The target is a DNA-binding protein from Micrococcales.

Target sequence (residues cited without a prefix): MWREAVGHELRGERTTQARTLADVARRAGVSTQYLSEIERGRKEPSSEVLEAVGSALSLTLLDLTSRVSGALARGAGDGARLLAA

Starting antibody Fv (heavy chain H: and light chain L:, each numbered sequentially): VH: QVQLVQSGAEVKKPGSSVKVSCKASGGTFSHYAISWVRQAPGQGLEWMGSIYPRNGTTNYAQKFQGRVTITADESTSTAYMELSSLRSEDTAVYYCARYTHYGLEHWGQGTLVTVSS VL: DIQMTQSPSSVSASVGDRVTITCRASQGSTYDFNWYQQKPGKAPKLLIYAASNLASGVPSRFSGSGSGTDFTLTISSLQPEDFATYYCQQTSAPQTFGQGTKVEIK

Here is the predicted structure of the unmutated complex.
Amino acid sequence: MWREAVGHELRGERTTQARTLADVARRAGVSTQYLSEIERGRKEPSSEVLEAVGSALSLTLLDLTSRVSGALARGAGDGARLLAA
Amino acid sequence: QVQLVQSGAEVKKPGSSVKVSCKASGGTFSHYAISWVRQAPGQGLEWMGSIYPRNGTTNYAQKFQGRVTITADESTSTAYMELSSLRSEDTAVYYCARYTHYGLEHWGQGTLVTVSS
Amino acid sequence: DIQMTQSPSSVSASVGDRVTITCRASQGSTYDFNWYQQKPGKAPKLLIYAASNLASGVPSRFSGSGSGTDFTLTISSLQPEDFATYYCQQTSAPQTFGQGTKVEIK
Repeated sequence: MWREAVGHELRGERTTQARTLADVARRAGVSTQYLSEIERGRKEPSSEVLEAVGSALSLTLLDLTSRVSGALARGAGDGARLLAA
Repeated sequence: QVQLVQSGAEVKKPGSSVKVSCKASGGTFSHYAISWVRQAPGQGLEWMGSIYPRNGTTNYAQKFQGRVTITADESTSTAYMELSSLRSEDTAVYYCARYTHYGLEHWGQGTLVTVSS
Repeated sequence: DIQMTQSPSSVSASVGDRVTITCRASQGSTYDFNWYQQKPGKAPKLLIYAASNLASGVPSRFSGSGSGTDFTLTISSLQPEDFATYYCQQTSAPQTFGQGTKVEIK
């Protein structure tokens, strides 16, 4: 859940900036394959790696964790609204 | 509701340039990259390049490097694509498309550019 | 540059048929992959993002799968509105589209 939400937000931001996996991975000091696994929720990055990837996308850890928290909250809210219907 | 409205069709001579505009409405212009994708008659989609308006960063397909310039004007919420040294094989419909969190989700209506003598 | 090869280039099918379209990247592993639908005279429409996720409003008869260099778009039961051309796109490296697959009425 957390791992998947983090990956989704990172891919989303990279996509909105029209950046490639190769470019962001190089900037963050990780392999393209590892970044792909992070984005797909297959790997949970250390806080150090998360900060490096976020920085490559001009996101602070605060920015990223706020987005992830918001995404998780919207998922819970959406579930509650669906049940109420 | 996001809309991308492109400038009208153009007829150009070989060797000249064309500049196509793409005005965005709805959503925040600077936060979403805009790509230019062209399609020759009866052919597939061809990515030309993109711009991230927030910082002006551009990326171009190698095929178009040196001939294409993509710009954005935040004050008018408009992106531009200029293609120089036109040839007959540049005859195509030119689309602007805006990224969302997912992919190229919002597309302009397309601009036909015809290059003929 | 990564080149994307779609197969088949066209398919003739009837309403209700299962249609499968494949896309192969020319080199390495391709990690990020989208599918688009385009009808004549219209701009493309995003169908699938990140290989397997349905875009908003896309019917569940569409599905995507694959990894590495091989990716598949499946239409489980073809409907009249699905006759169109389909394109794959990779965004792992500088963006490229497949050449397209035209789905036609038999």

All structures and binding effects described here were computed rather than measured.

## Mutant 1

L:A93->D altered a CDR-L3 residue that only grazed T20. Predicted affinity was essentially unchanged, and the starting design remained the reference. The aspartate lay against A22, while L:Y31 moved from T32 and Q33 toward E39 and R40. The new charge formed no salt bridge, which may explain the lack of benefit.

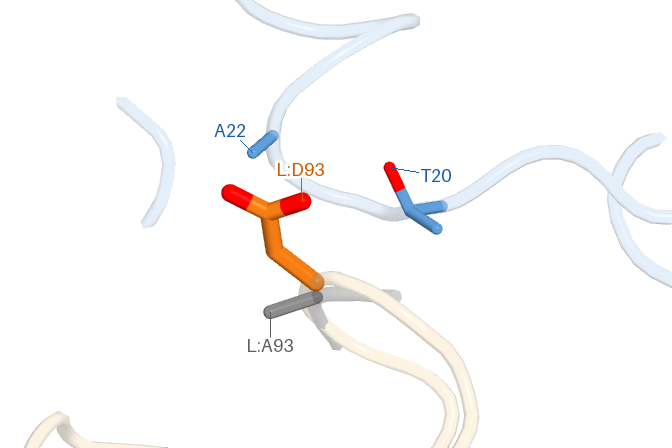
L:A93->D is shown with T20 and A22, with the old side chain gray, the new one orange and target residues blue. These views use one predicted model apiece and draw its polar contacts as dashes; the text goes by what most predictions agree on, which may be fewer bonds.

## Mutant 2

In CDR-H1, H:Y32->H replaced a tyrosine that packed against T16. Predicted affinity increased, and this mutant became the reference. The histidine kept the T16 contact, and L:Y31 exchanged T32 for R40. A smaller polar ring may fit better beside T16, although the contacts did not clearly explain the gain.

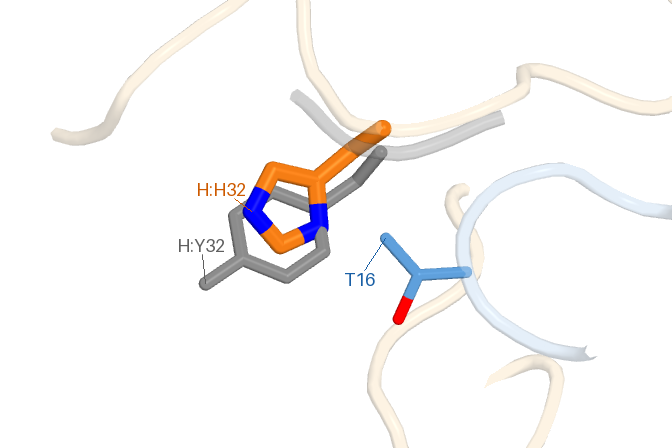
H:Y32->H is shown with T16.

## Mutant 3

H:A33->G was combined with L:N34->D. The CDR-H1 alanine made a backbone hydrogen bond with T16 and rested against Q17 and A18; the CDR-L1 asparagine was hydrogen-bonded to R11. The pair increased predicted affinity, and both mutations were carried into the new reference.

The glycine retained the backbone bond but gave up the packing, while the aspartate formed a salt bridge with R11. A second carboxylate beside this arginine, joining L:D32, was a plausible source of the gain, but neither mutation was tested alone.

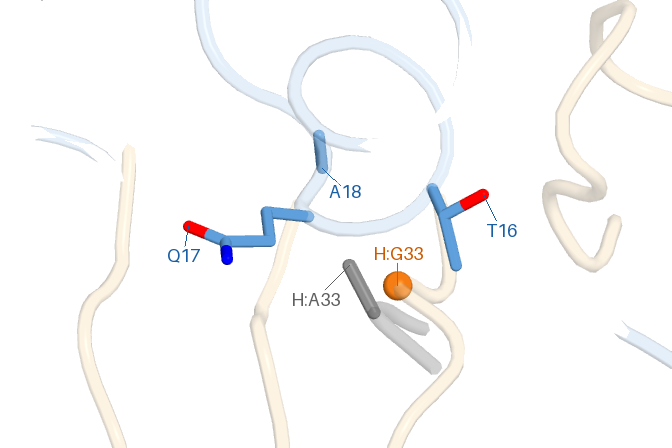
H:A33->G is shown with T16, Q17 and A18.

## Mutant 4

L:S92->Q lengthened a CDR-L3 residue that packed against L21 and made a backbone hydrogen bond with A22. Predicted affinity held steady, so the reference was kept. The glutamine preserved these interactions, added a backbone bond with L21 and reached T32. The position probably contributed mainly through its backbone, which both residues could supply.

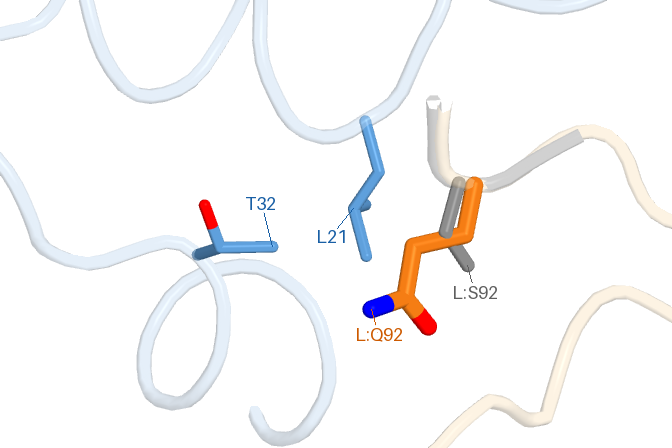
L:S92->Q is shown with L21 and T32.

## Mutant 5

L:S92->Y placed an aromatic ring at the same position beside L21 and A22. No appreciable change in predicted affinity followed, and the serine stayed. The tyrosine made backbone bonds with L21 and A22 and packed against A22 and T32, while H:Y102 lost its backbone bond to R11. The site appeared to have room for a large side chain without rewarding one.

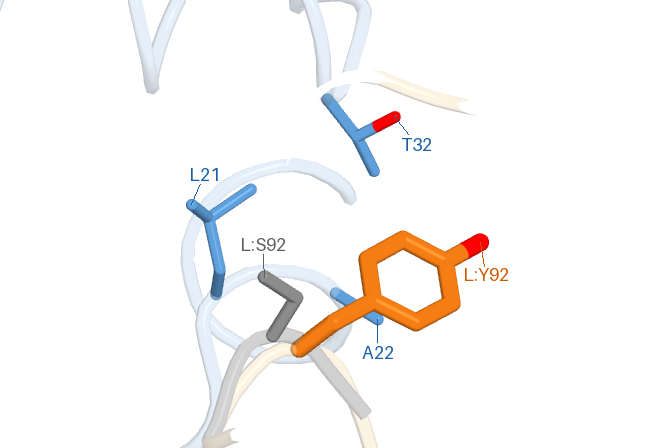
L:S92->Y is shown with L21, A22 and T32.

## Mutant 6

H:N59->S shortened a CDR-H2 residue in marginal contact with A18. Predicted affinity remained about the same, and the mutation was not retained. The serine had no persistent target contact, suggesting that the asparagine had contributed little.

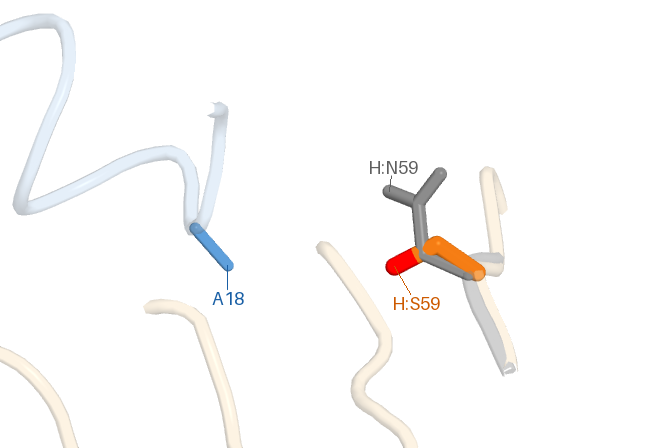
H:N59->S is shown with A18.

## Mutant 7

H:Y99->G was paired with L:S92->Y. The CDR-H3 tyrosine packed against T15, T16 and A18, and the serine contacted L21 and A22. Predicted affinity decreased, leaving the reference in place.

The glycine only brushed T15 and T16. L:Y92 kept backbone bonding and added a hydrogen bond to Q33, and further bonds appeared elsewhere, including one from H:S50 to the A18 backbone. Because L:S92->Y alone had been neutral, the likely cause was loss of the H:Y99 ring, for which the added bonds did not compensate.

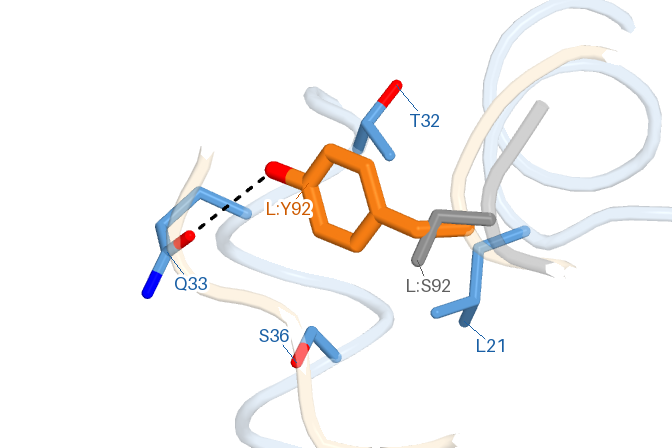
L:S92->Y is shown with L21, T32, Q33 and S36.

## Mutant 8

The reversion H:H32->Y was combined with L:S92->G. In the reference, the histidine packed against T16 and hydrogen-bonded to the A84 backbone, while the serine engaged L21 and A22. This combination decreased predicted affinity and was set aside.

The tyrosine touched T16 but lacked the A84 bond, and the glycine kept the A22 backbone bond without packing against L21. L:D32 also switched a salt bridge from R14 to R40. The result agreed with the preference for histidine in mutant 2, though the glycine may have shared responsibility.

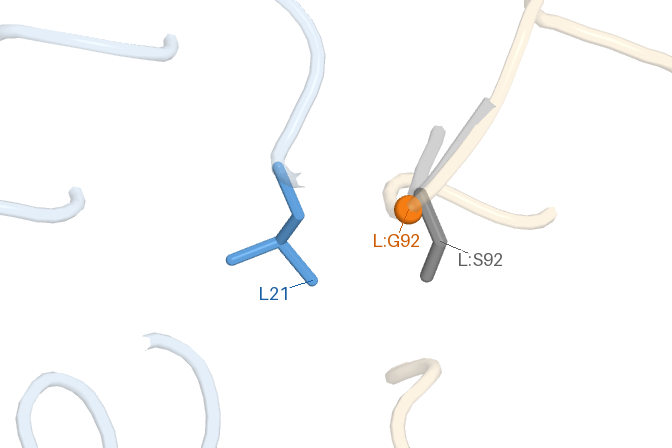
L:S92->G is shown with L21.

## Mutant 9

H:H31->R and H:Y52->F changed a CDR-H1 histidine that skimmed T16 and a CDR-H2 tyrosine that packed against Q17. Predicted affinity was comparable to that of the reference, and neither was adopted. The arginine remained peripheral, and the phenylalanine preserved the Q17 contact. The ring at H:52 therefore seemed sufficient without its hydroxyl.

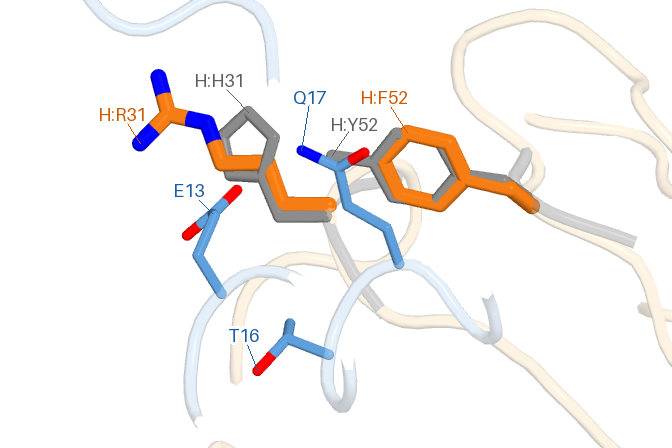
H:Y52->F and H:H31->R are shown with E13, T16 and Q17.

## Mutant 10

H:Y99->I substituted a branched aliphatic side chain for the ring lying against T15, T16 and A18. A decrease in predicted affinity resulted, and the tyrosine was retained. The isoleucine reached the same residues, and H:N59 gained a bond to the A18 backbone, but the backbone bonds from H:Y102 to R11 and from L:S92 to A22 disappeared. Hydrophobicity alone seemed insufficient; the broad, flat ring may have helped to seat the surrounding loops.

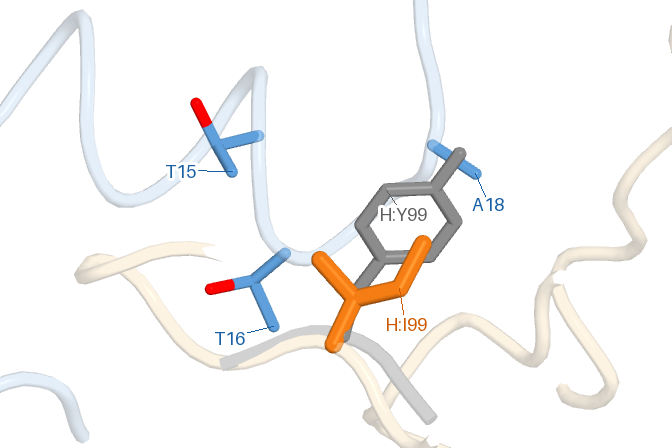
H:Y99->I is shown with T15, T16 and A18.

## Mutant 11

H:G33->D was introduced with L:A93->I. The glycine made a backbone hydrogen bond with T16, whereas the alanine was at the fringe of the interface near T20. Predicted affinity decreased sharply, and the reference stood.

No reliable binding pose was obtained, so new contacts could not be assigned. An aspartate so close to the target backbone might have crowded it or buried an unpaired charge, but a role for the isoleucine could not be excluded.

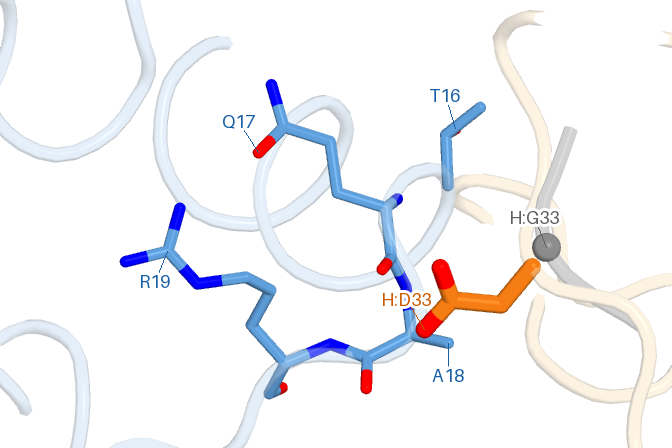
H:G33->D is shown with T16, Q17, A18 and R19, with the mutant superimposed on the reference pose.

## Mutant 12

H:H31->S accompanied H:T100->L. The histidine touched T16 only lightly, while the CDR-H3 threonine formed a backbone hydrogen bond to it. Together they decreased predicted affinity, and both were dropped.

The serine stayed peripheral and the leucine only grazed T15 and T16. Neither H:L100 nor its neighbor H:H101 kept a backbone bond to T16. The bulkier leucine may have displaced CDR-H3, although its effect was not isolated.

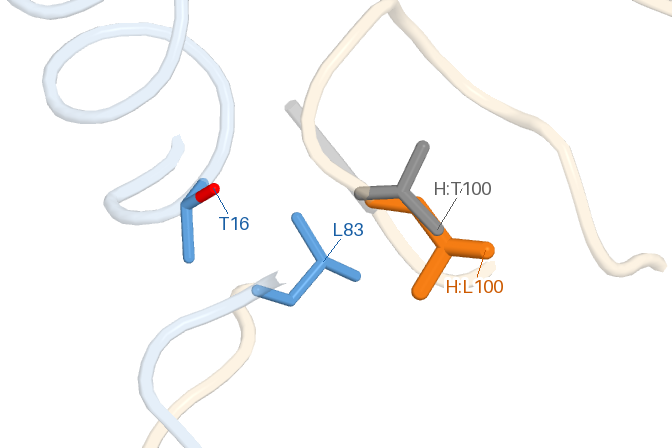
H:T100->L is shown with T16 and L83.

## Mutant 13

L:P94->I replaced a CDR-L3 proline in slight contact with T20. The effect on predicted affinity was negligible, and the reference was unchanged. The isoleucine made no lasting contact, though L:A93 gained a backbone bond to T20 and L:Y31 packed against E39. The proline's rigidity was apparently dispensable.

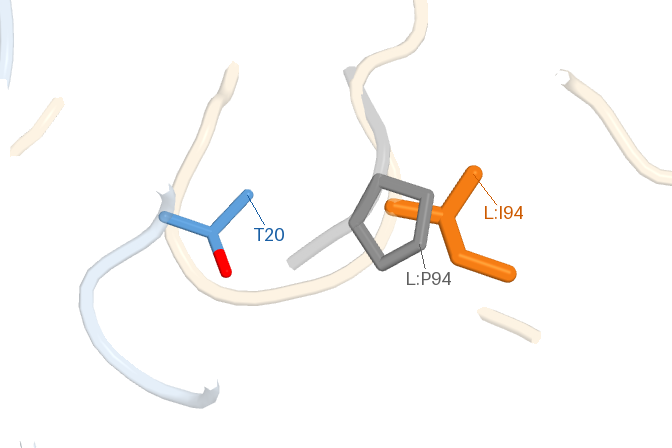
L:P94->I is shown with T20.

## Mutant 14

H:S50->F enlarged a CDR-H2 residue that just reached A18. Predicted affinity decreased markedly, so the serine was kept. The phenylalanine packed against A18, L:Y31 gained contacts with R11 and E39, and H:Y102 lost its backbone bond to R11. That bond had also been lost in the neutral mutant 5, so its absence alone was an unlikely explanation. More plausibly, the ring was too large for the space beside A18 and disturbed the overall fit.

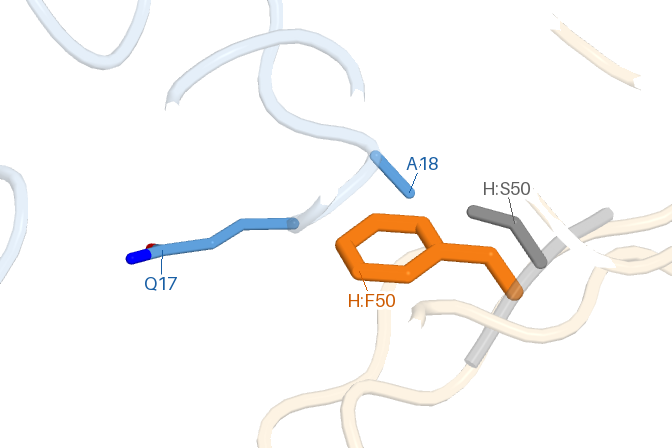
H:S50->F is shown with Q17 and A18.

## Mutant 15

H:Y99->K and L:A93->L replaced the tyrosine covering T15, T16 and A18 and the alanine bordering T20. Relative to the reference, predicted affinity decreased, and neither was carried forward.

The lysine packed against and hydrogen-bonded to T15 and T16, while the leucine only brushed A18. The pose shifted, bringing H:Y52 onto E13 and T16 and breaking the T16 contacts of H:H32, H:G33 and H:T100. The leucine's share was unknown, but the result again suggested that H:99 needed its ring.

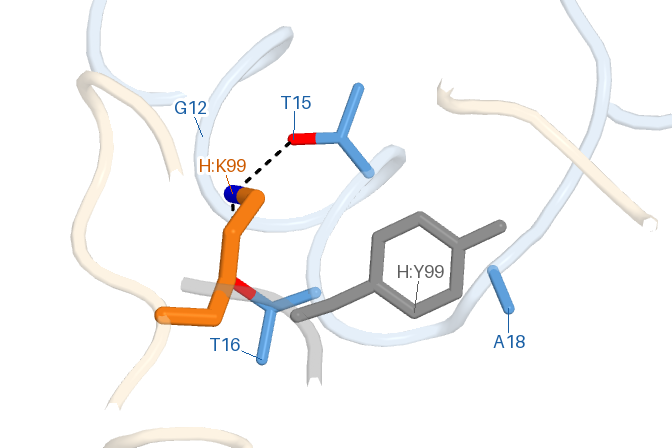
H:Y99->K is shown with G12, T15, T16 and A18.

## Mutant 16

L:Y49->K was combined with L:S56->P. The framework tyrosine packed against R11, and the CDR-L2 serine had no stable target contact. A large decrease in predicted affinity followed, and the reference was retained.

The lysine put a positive charge near R11, and the backbone bonds from H:T100 to T16 and from H:Y102 to R11 were lost. Repulsion and the loss of aromatic packing were the likely causes, although the proline, which made no steady contact, could have altered its loop.

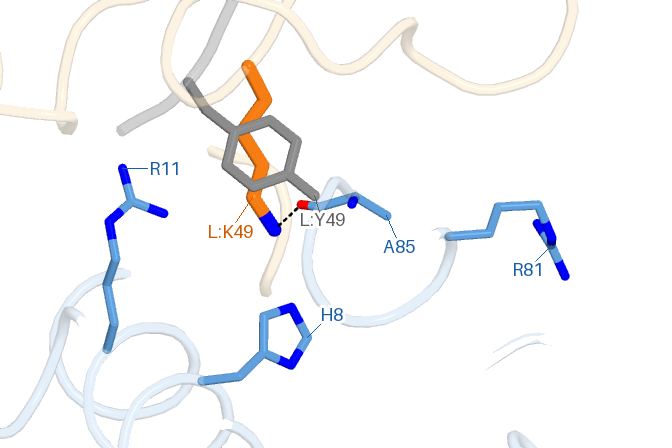
L:Y49->K is shown with H8, R11, R81 and A85.

## Final design and target preferences

The best design was mutant 3, carrying H:Y32->H, H:A33->G and L:N34->D. Its interface was modelled with confidence, and its predicted affinity was much higher than that of the starting design.

Final sequence: VH: QVQLVQSGAEVKKPGSSVKVSCKASGGTFSHHGISWVRQAPGQGLEWMGSIYPRNGTTNYAQKFQGRVTITADESTSTAYMELSSLRSEDTAVYYCARYTHYGLEHWGQGTLVTVSS VL: DIQMTQSPSSVSASVGDRVTITCRASQGSTYDFDWYQQKPGKAPKLLIYAASNLASGVPSRFSGSGSGTDFTLTISSLQPEDFATYYCQQTSAPQTFGQGTKVEIK

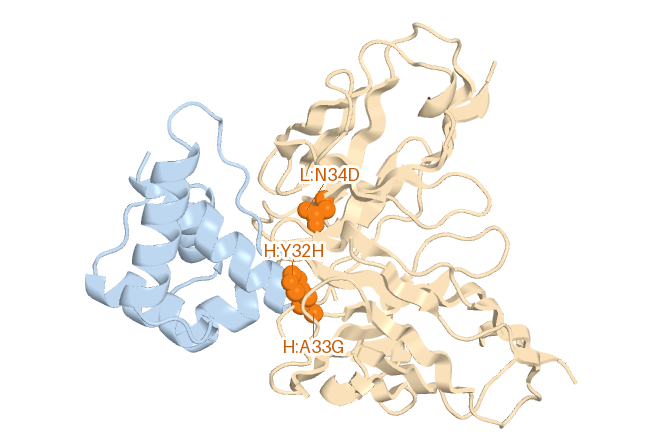
The final complex is shown with the target pale blue, the binder pale orange and the side chains that differ from the start as orange spheres.

The predictions favored an acidic and aromatic setting for R11. L:D32 and L:D34 supplied salt bridges, with L:D32 also reaching R14, while L:Y49 and L:A50 packed against the arginine and the backbones of H:H101 and H:Y102 bonded to it.

Along T15 to A18, they favored a close fit: tyrosine at H:99, histidine at H:32, a ring at H:52 and small residues at H:33 and H:50, with the backbones of H:G33, H:T100 and H:H101 bonded to T16. L:92 held L21 and A22 largely through its backbone and accepted serine, glutamine or tyrosine. Changes at the margins, including H:59 and L:94, offered no predicted gain.

The predictions argued against bulk at H:50 and nonaromatic residues at H:99. On the evidence of paired mutations only, they also disfavored positive charge beside R11, aspartate at H:33 and leucine at H:100.